# Editing a minibinder against a YCII-related domain-containing protein from Actinomadura

Target sequence: MLHLLRMEYTRTEQEATPHIPEHIEFLKRHHAAGTFLVSGQTVPSTAGGLIIAAGVDRAGIERVLVEDPFVRAGVGRYTITTVAPRRVHPDIAALLDREGAPPATS

Starting binder: MSLKEKIKKAIELAEKYPDSNGKYLEFFKSMYKVAGEISKADEEYLEKAFDILLNEYLEEIKKNQ

A model of the two together, with the target as the first chain:
């Protein structure tokens, strides 16, 4: 299963700014674990961010997201879209294979 | 000057000229803990946050002059 984790600010982007150091650590931890495959801000950044995750079920990813300091501080929330991939580019398929997944980038 | 050195100077400044509730000192200390231990892309993200909060701090202590 692939999860699209859409983060939206519940207040302003500026109000999230003080929580960015802890948010970076949260992202780093889950990228190192291999659960987060991609993360980034929208363009423009005011619309929030997106994380692409795999290797856990829906309940598992919900538990991961409550760790986000943006969620804990009430400055962000997630909408989760879970998909069963039907067509996958070959280079992505190797990444989604948990035994073949590349190491997390730091 | 590295981002970590810039943050350290902001900590020293905030210790000398405290804001009314000490929140900017806490923000700078939190940034200092992660700076130098993160990727270049995360350093750029952190630096943007630091620049915003430093400017807010400087505006805050100007009002108190």
């Amino acid at each position: 299963m692939l999860h699209l984790l859409r983060m939206e600010y519940t207040r302003t982007e500026q109000e999230a700014t003080p929580h960015i150091p802890e948010h970076i650590e949260f992202l780093k931890r889950h990228h190192a674990a291999g659960t987060f495959l991609v993360s980034g801000q929208t363009v423009p950044s005011t619309a929030g961010g997106l994380i692409i995750a795999a290797g856990v079920d829906r309940a598992g990813i919900e538990r991961v997201l409550v760790e986000d300091p943006f969620v804990r501080a009430g400055v962000g929330r997630y909408t989760i879209t879970t998909v069963a991939p039907r067509r996958v580019h070959p280079d992505i398929a190797a990444l989604l294979d948990r035994e073949g997944a590349p190491p997390a980038t730091s | 000057m590295s981002l970590k050195e810039k943050i350290k100077k902001a900590i020293e400044l905030a210790e000398k000229y405290p804001d009314s509730n000490g929140k900017y000192l806490e923000f700078f200390k939190s940034m200092y803990k992660v700076a130098g231990e993160i990727s270049k892309a995360d350093e750029e993200y952190l630096e943007k946050a630091f620049d915003i909060l430093l400017n807010e701090y400087l505006e805050e202590i100007k009002k108190n002059q």

All structures and binding outcomes described here were computed, and none was measured.

## Trial 1: Y45L

Tyr45, on the binder's helix 3, lay against the target's Ile20, Ile24 and Gln41. With Y45L, predicted affinity was lower than for the starting design, which remained the reference. The variant could not be placed reliably on the target. Leucine probably lacked the reach and breadth of the aromatic ring.

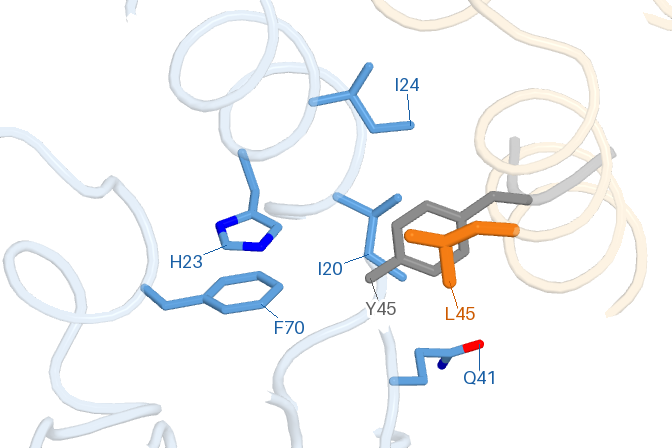
Y45L near the target's Ile20, Ile24 and Gln41, with the old side chain gray, the new one orange and target residues blue. Throughout, dashed lines are the polar contacts of just the one model drawn; the discussion ignores those that don't recur across predictions.

## Trial 2: E37V

Glu37, in a binder loop, made a backbone hydrogen bond to the target's Lys28. E37V ranked lower and was dropped. Its binding position was uncertain. A backbone bond need not depend on the side chain, so valine may have altered the loop's shape or removed a helpful charge near the lysine.

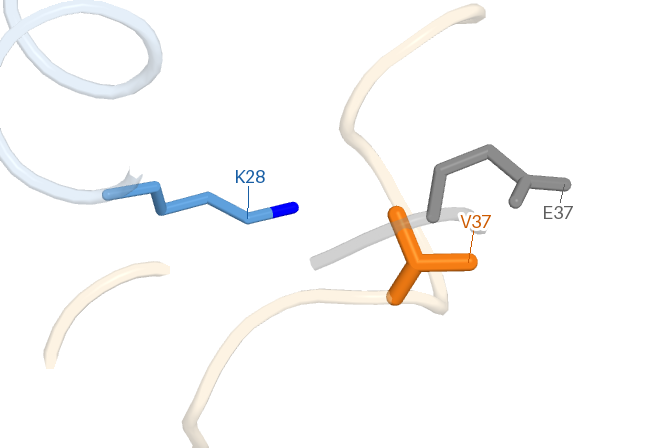
E37V beside the target's Lys28.

## Trial 3: M31Y

Met31, on the binder's helix 2, touched the target's Pro21. The modelled interface improved with M31Y, which became the reference. Tyrosine kept Pro21, reached the target's Thr17 and hydrogen-bonded to its backbone, while the binder's Leu53 lost touch with Thr17. A ring against proline, anchored by a polar tip, plausibly explained the gain.

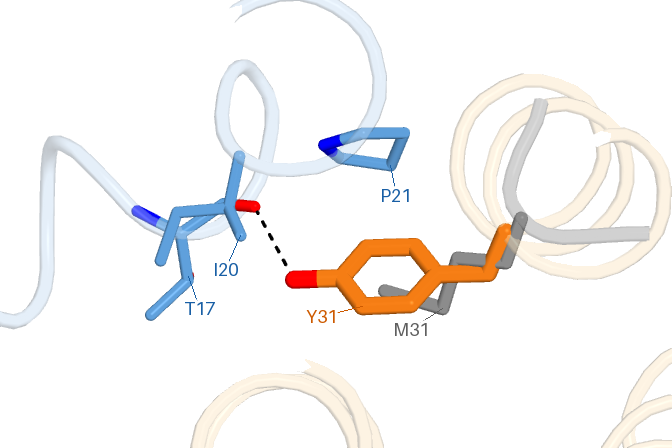
M31Y with the target's Thr17, Ile20 and Pro21.

## Trial 4: Y31I

Y31I replaced the new tyrosine, which spanned the target's Thr17 and Pro21 and bonded to the Thr17 backbone. Predicted affinity fell sharply, and Tyr31 stayed. No dependable binding arrangement emerged. Isoleucine is short, branched and unable to offer a side-chain hydrogen bond, so it probably could not bridge this gap.

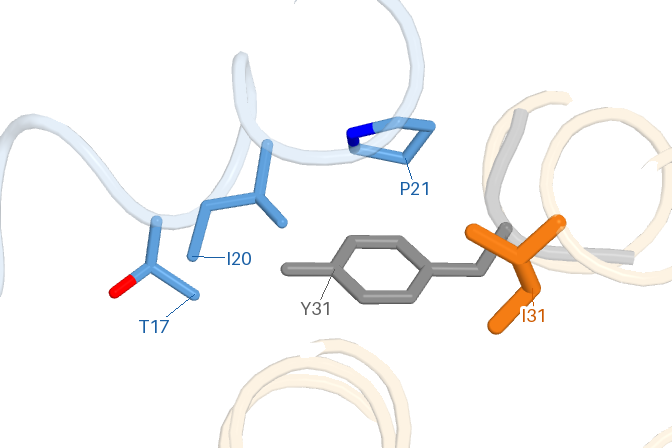
Y31I with the target's Thr17, Ile20 and Pro21.

## Trial 5: S30F

The binder's Ser30, on helix 2, rested against the target's Pro21. S30F was predicted to destabilize the complex severely and was discarded. The model could not settle on a placement, perhaps because a rigid ring found no room where serine had fitted.

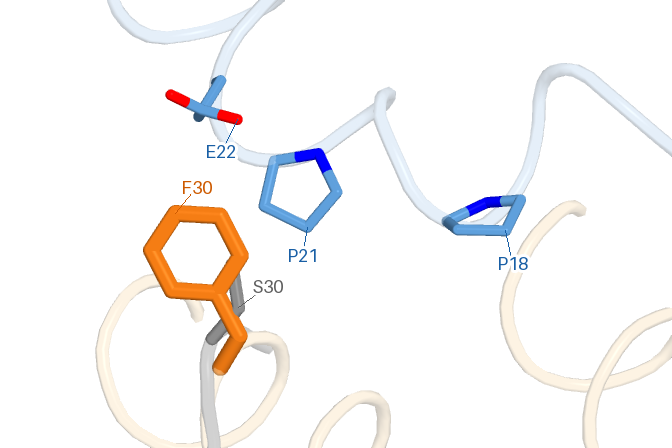
S30F near the target's Pro18, Pro21 and Glu22.

## Trial 6: L46N

On helix 3, the binder's Leu46 contacted the target's Pro21 and Ile24. L46N ranked far below the reference and was not kept. Its position on the target was poorly defined. These nonpolar side chains probably gave a polar amide nothing in return for shedding its water.

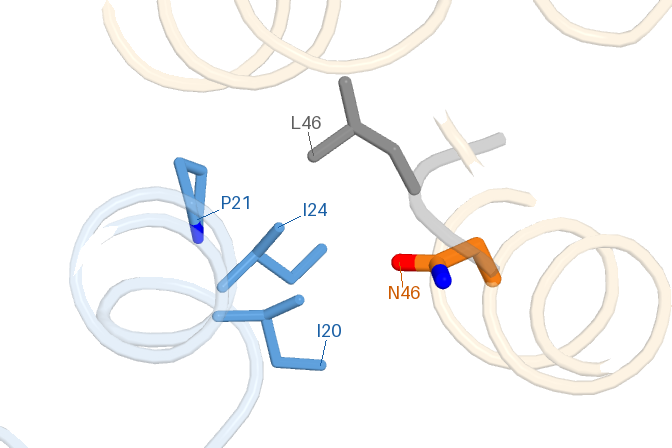
L46N facing the target's Ile20, Pro21 and Ile24.

## Trial 7: E56F

Glu56, further along the binder's helix 3, hydrogen-bonded to the target's Gln14. Predicted affinity was higher with E56F, and the reference now carried M31Y/E56F. Phenylalanine gave up the bond and leaned against Gln14 instead. Covering that side chain may have been worth more than a hydrogen bond for which water could compete.

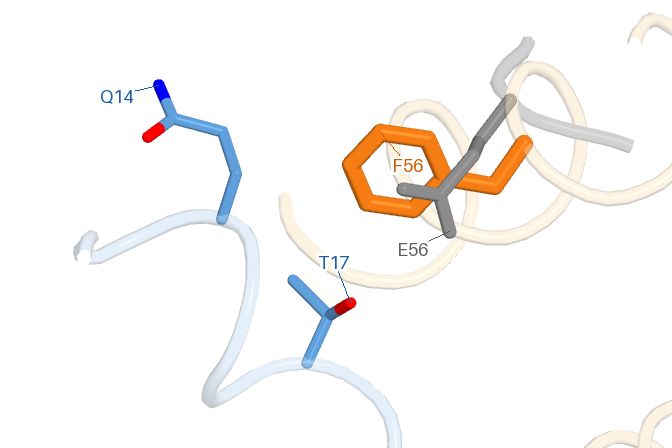
E56F beside the target's Gln14 and Thr17.

## Trial 8: V34I

The binder's Val34, on helix 2, met the target's Pro21 and Glu25. V34I left the ranking essentially unchanged, so valine stayed. Isoleucine additionally reached the target's Ile24, but the binder's Glu37 lost its backbone bond to the target's Lys28. The gain and loss may have cancelled.

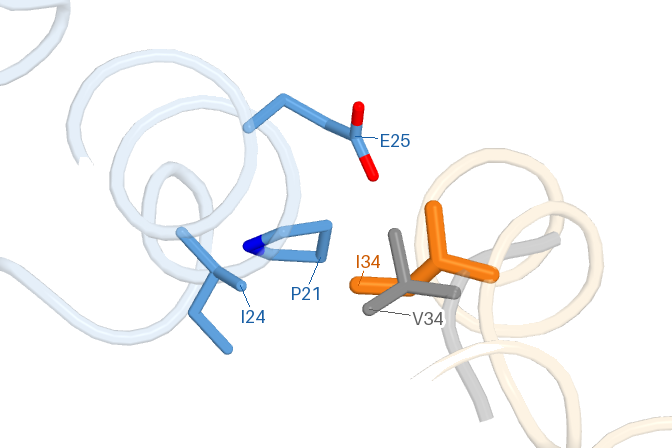
V34I with the target's Pro21, Ile24 and Glu25.

## Trial 9: I38Y

Ile38, in the binder's loop, touched the target's Ile24 and Lys28. With I38Y, predicted affinity was about level, and the reference stood. Tyrosine retained both contacts and hydrogen-bonded to the target's Glu25. However, the binder's Val34 left Pro21 and its Glu37 lost the bond to Lys28, suggesting that the ring fitted at its neighbours' expense.

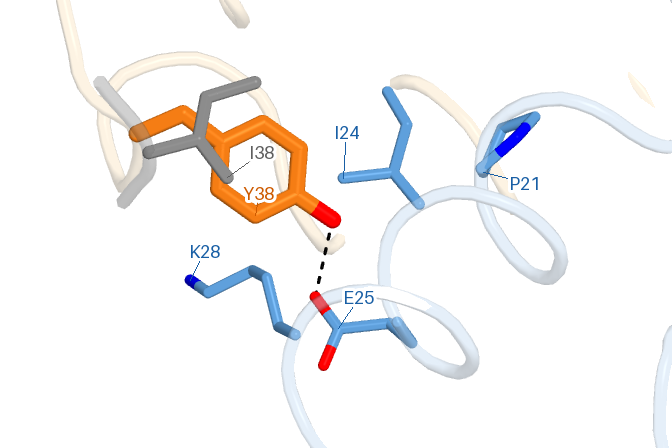
I38Y among the target's Ile24, Glu25 and Lys28.

## Trial 10: D42A

Asp42, on the binder's helix 3, only grazed the target's Ile24. The modelled interface deteriorated badly with D42A, which was rejected. No reliable placement was found, and so light a contact does not explain the loss. Aspartate may have supported the binder's own structure near the start of the helix.

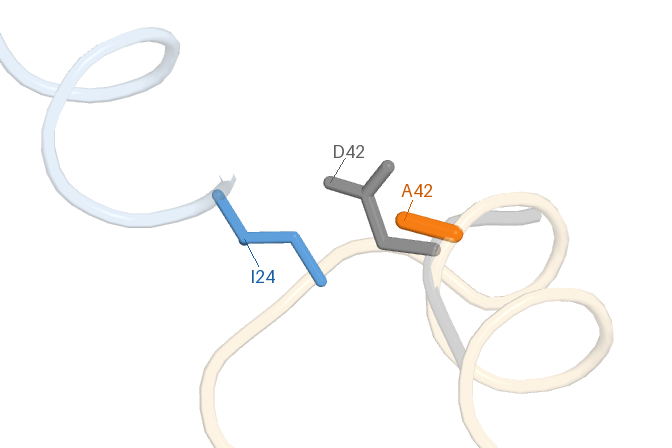
D42A near the target's Ile24, with the variant laid onto the earlier design's pose.

## Trial 11: S30K

S30K returned to the binder serine lying against the target's Pro21. The variant ranked about level with the reference and was not adopted. Lysine kept Pro21 and formed a salt bridge with the target's Glu22. Its flexible chain could presumably bend away where phenylalanine could not, but exposed salt bridges often add little.

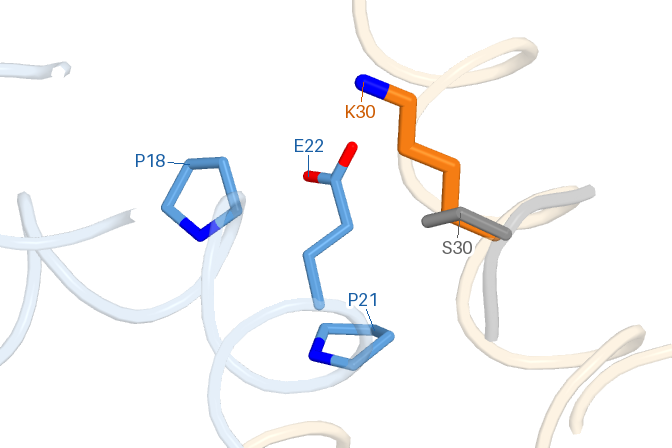
S30K near the target's Pro18, Pro21 and Glu22.

## Trial 12: L46Q

L46Q replaced the binder leucine that covered the target's Pro21 and Ile24. Predicted affinity was much lower, and leucine was retained. Glutamine touched only Ile24. The binder's Ile38 also came away from Ile24 and Lys28, and its Ala49 from the target's Ile20. As with asparagine, an amide seemed unsuited to this nonpolar patch.

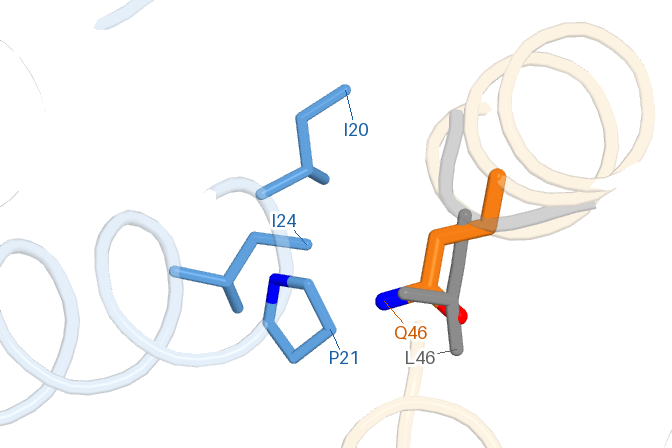
L46Q facing the target's Ile20, Pro21 and Ile24.

## Trial 13: I52R

The binder's Ile52, on helix 3, sat against the target's Gln14 and Thr17. I52R was predicted to destabilize the complex greatly and was set aside. Arginine merely brushed the target's Thr17 and Ile20, and the binder's Ile38 lost Lys28. A long, charged chain apparently could not reproduce isoleucine's compact fit.

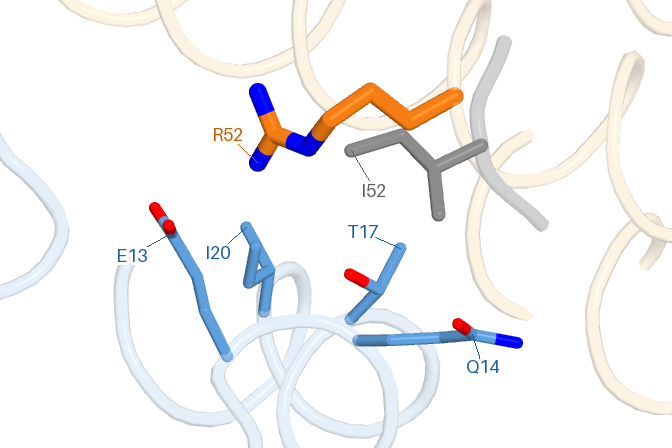
I52R among the target's Glu13, Gln14, Thr17 and Ile20.

## Trial 14: L46I

L46I exchanged the binder leucine facing the target's Pro21 and Ile24 for its isomer. Predicted affinity hardly moved, and Leu46 stayed. Isoleucine lost the same contacts as glutamine had, and the binder's Glu37 came near the like-charged Glu25 of the target. Since isoleucine was nevertheless tolerated, nonpolar character probably mattered more here than those particular contacts.

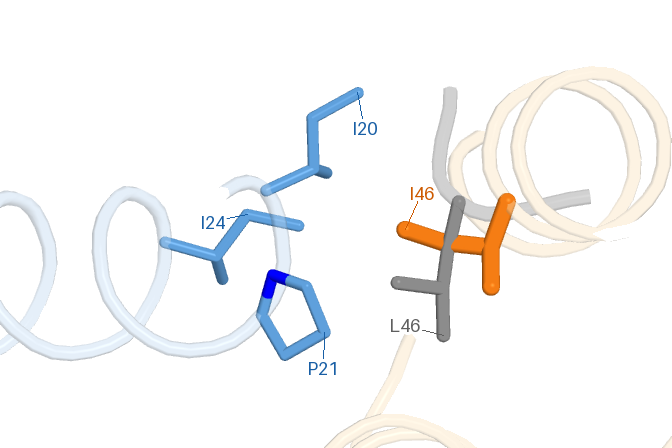
L46I facing the target's Ile20, Pro21 and Ile24.

## Trial 15: S30L

S30L put leucine in place of the binder serine next to the target's Pro21. It ranked lower, leaving the reference unchanged. Pro21 contact survived, but the binder's Ile38 lost Ile24 and Lys28, and its Glu37 approached the target's Glu25. Together with the phenylalanine and lysine results, this suggested a site tolerating small or flexible polar residues better than nonpolar bulk.

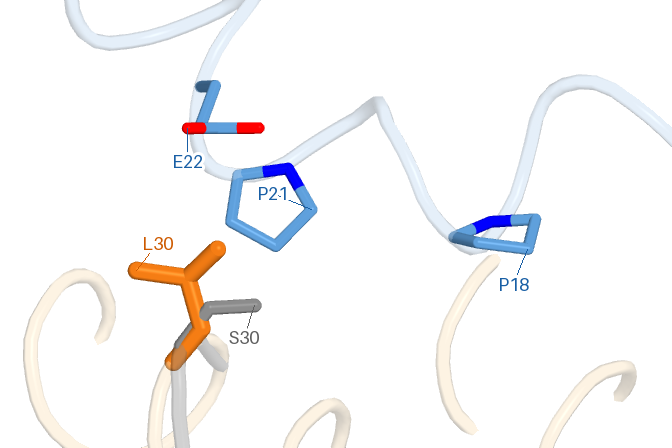
S30L near the target's Pro18, Pro21 and Glu22.

## Trial 16: V34D

The binder's Val34 lay against the target's Pro21 and Glu25. With V34D the modelled interface deteriorated, and the edit was dropped. Aspartate still touched Pro21 but put a negative charge near Glu25. The binder's Ile38 lost Ile24 and Lys28, and its Leu46 lost Pro21. Repulsion probably loosened a region where either valine or isoleucine had fitted.

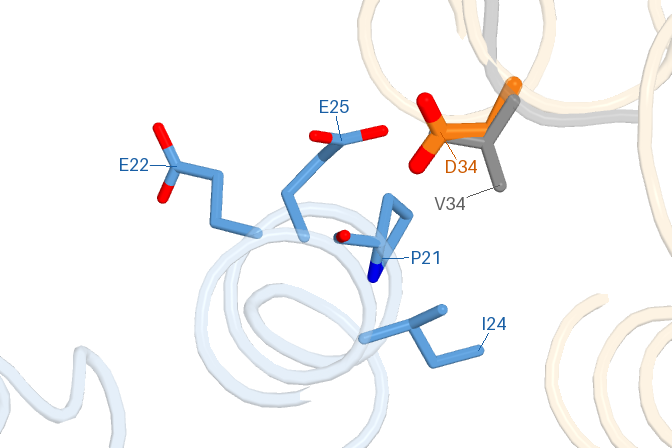
V34D with the target's Pro21, Glu22, Ile24 and Glu25.

## Trial 17: A49G

Ala49, on the binder's helix 3, contacted the target's Thr17 and Ile20. A49G was predicted to stabilize the complex and joined M31Y/E56F in the reference. Glycine only skimmed those residues, but the binder's Lys48 gained a hydrogen bond to the target's Ser45. Although glycine usually costs helix stability, removing the methyl group may have let the helix settle more favorably against the target.

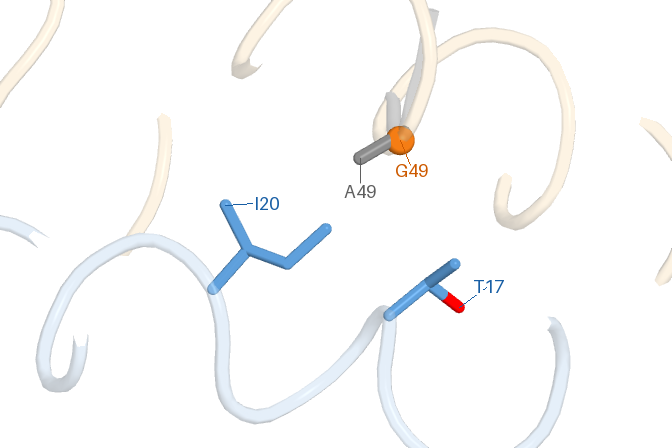
A49G opposite the target's Thr17 and Ile20.

## Trial 18: I38V

I38V shortened the binder's loop isoleucine, which met the target's Ile24 and Lys28. The ranking showed no real change, and isoleucine was kept. Valine made only faint contact with either residue. With tyrosine also neutral, this side chain's size seemed to matter little.

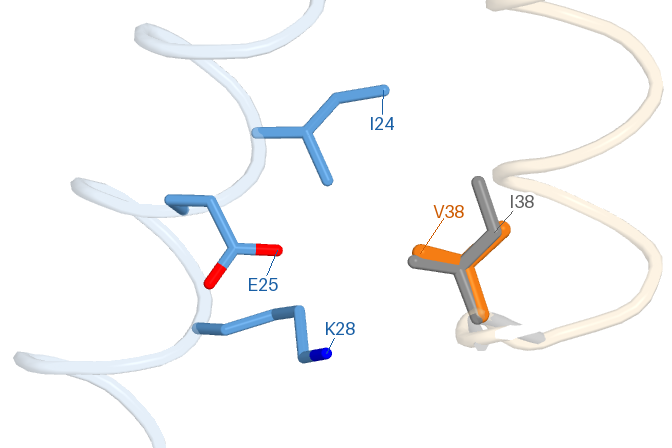
I38V near the target's Ile24, Glu25 and Lys28.

## Trial 19: Y31H

The binder's Tyr31 covered the target's Thr17 and Pro21 and bonded to the Thr17 backbone. Y31H gave a lower predicted affinity, so tyrosine remained. Histidine kept the hydrogen bond and Pro21, but its ring touched the target's Pro18 instead of Thr17. The bond alone therefore seemed insufficient, and tyrosine's larger ring probably contributed too.

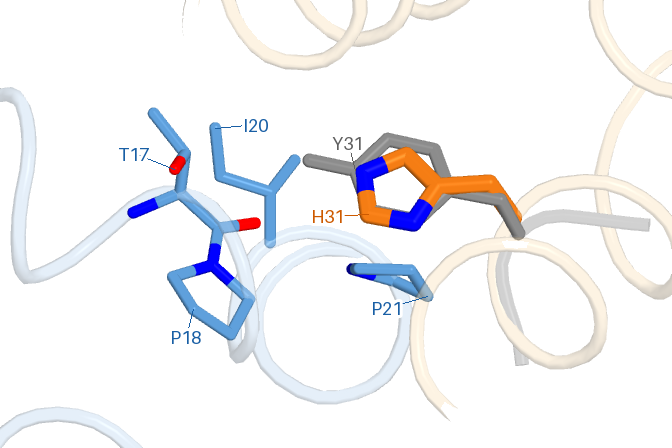
Y31H with the target's Thr17, Pro18, Ile20 and Pro21.

## What the predictions favor

The best design carried M31Y/A49G/E56F. It ranked far above the start, and its interface was modelled with confidence.

Final binder: MSLKEKIKKAIELAEKYPDSNGKYLEFFKSYYKVAGEISKADEEYLEKGFDILLNFYLEEIKKNQ

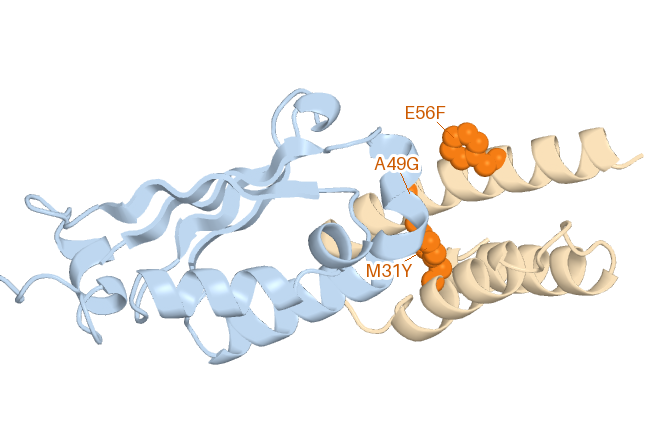
The whole final complex, with the target pale blue, the binder pale orange and side chains that differ from the start as orange spheres.

The predictions favor covering the target's helical surface around Thr17, Ile20, Pro21 and Ile24 with well-fitted, mostly nonpolar side chains. On the binder, that means tyrosine at 31 for both packing and a bond to the Thr17 backbone, tyrosine at 45 across Ile20, His23, Ile24 and Gln41, and leucine or isoleucine at 46. Along helix 3, they favor glycine over alanine at 49, isoleucine over arginine at 52, and phenylalanine over glutamate at 56, against the target's Gln14.

Binder position 34 accepts valine or isoleucine, 30 accepts serine or lysine, and 38 tolerates varied sizes. The binder's Glu37 and Asp42 appear worth keeping, though the reasons are uncertain. Its Lys48 reaches the target's Glu13 and Ser45 in the final model but was never edited.

The predictions disfavor amides at 46, nonpolar bulk at 30, a negative charge at 34 beside the target's Glu25, and smaller replacements for the tyrosines at 31 and 45. An added hydrogen bond or salt bridge does not by itself guarantee higher predicted affinity.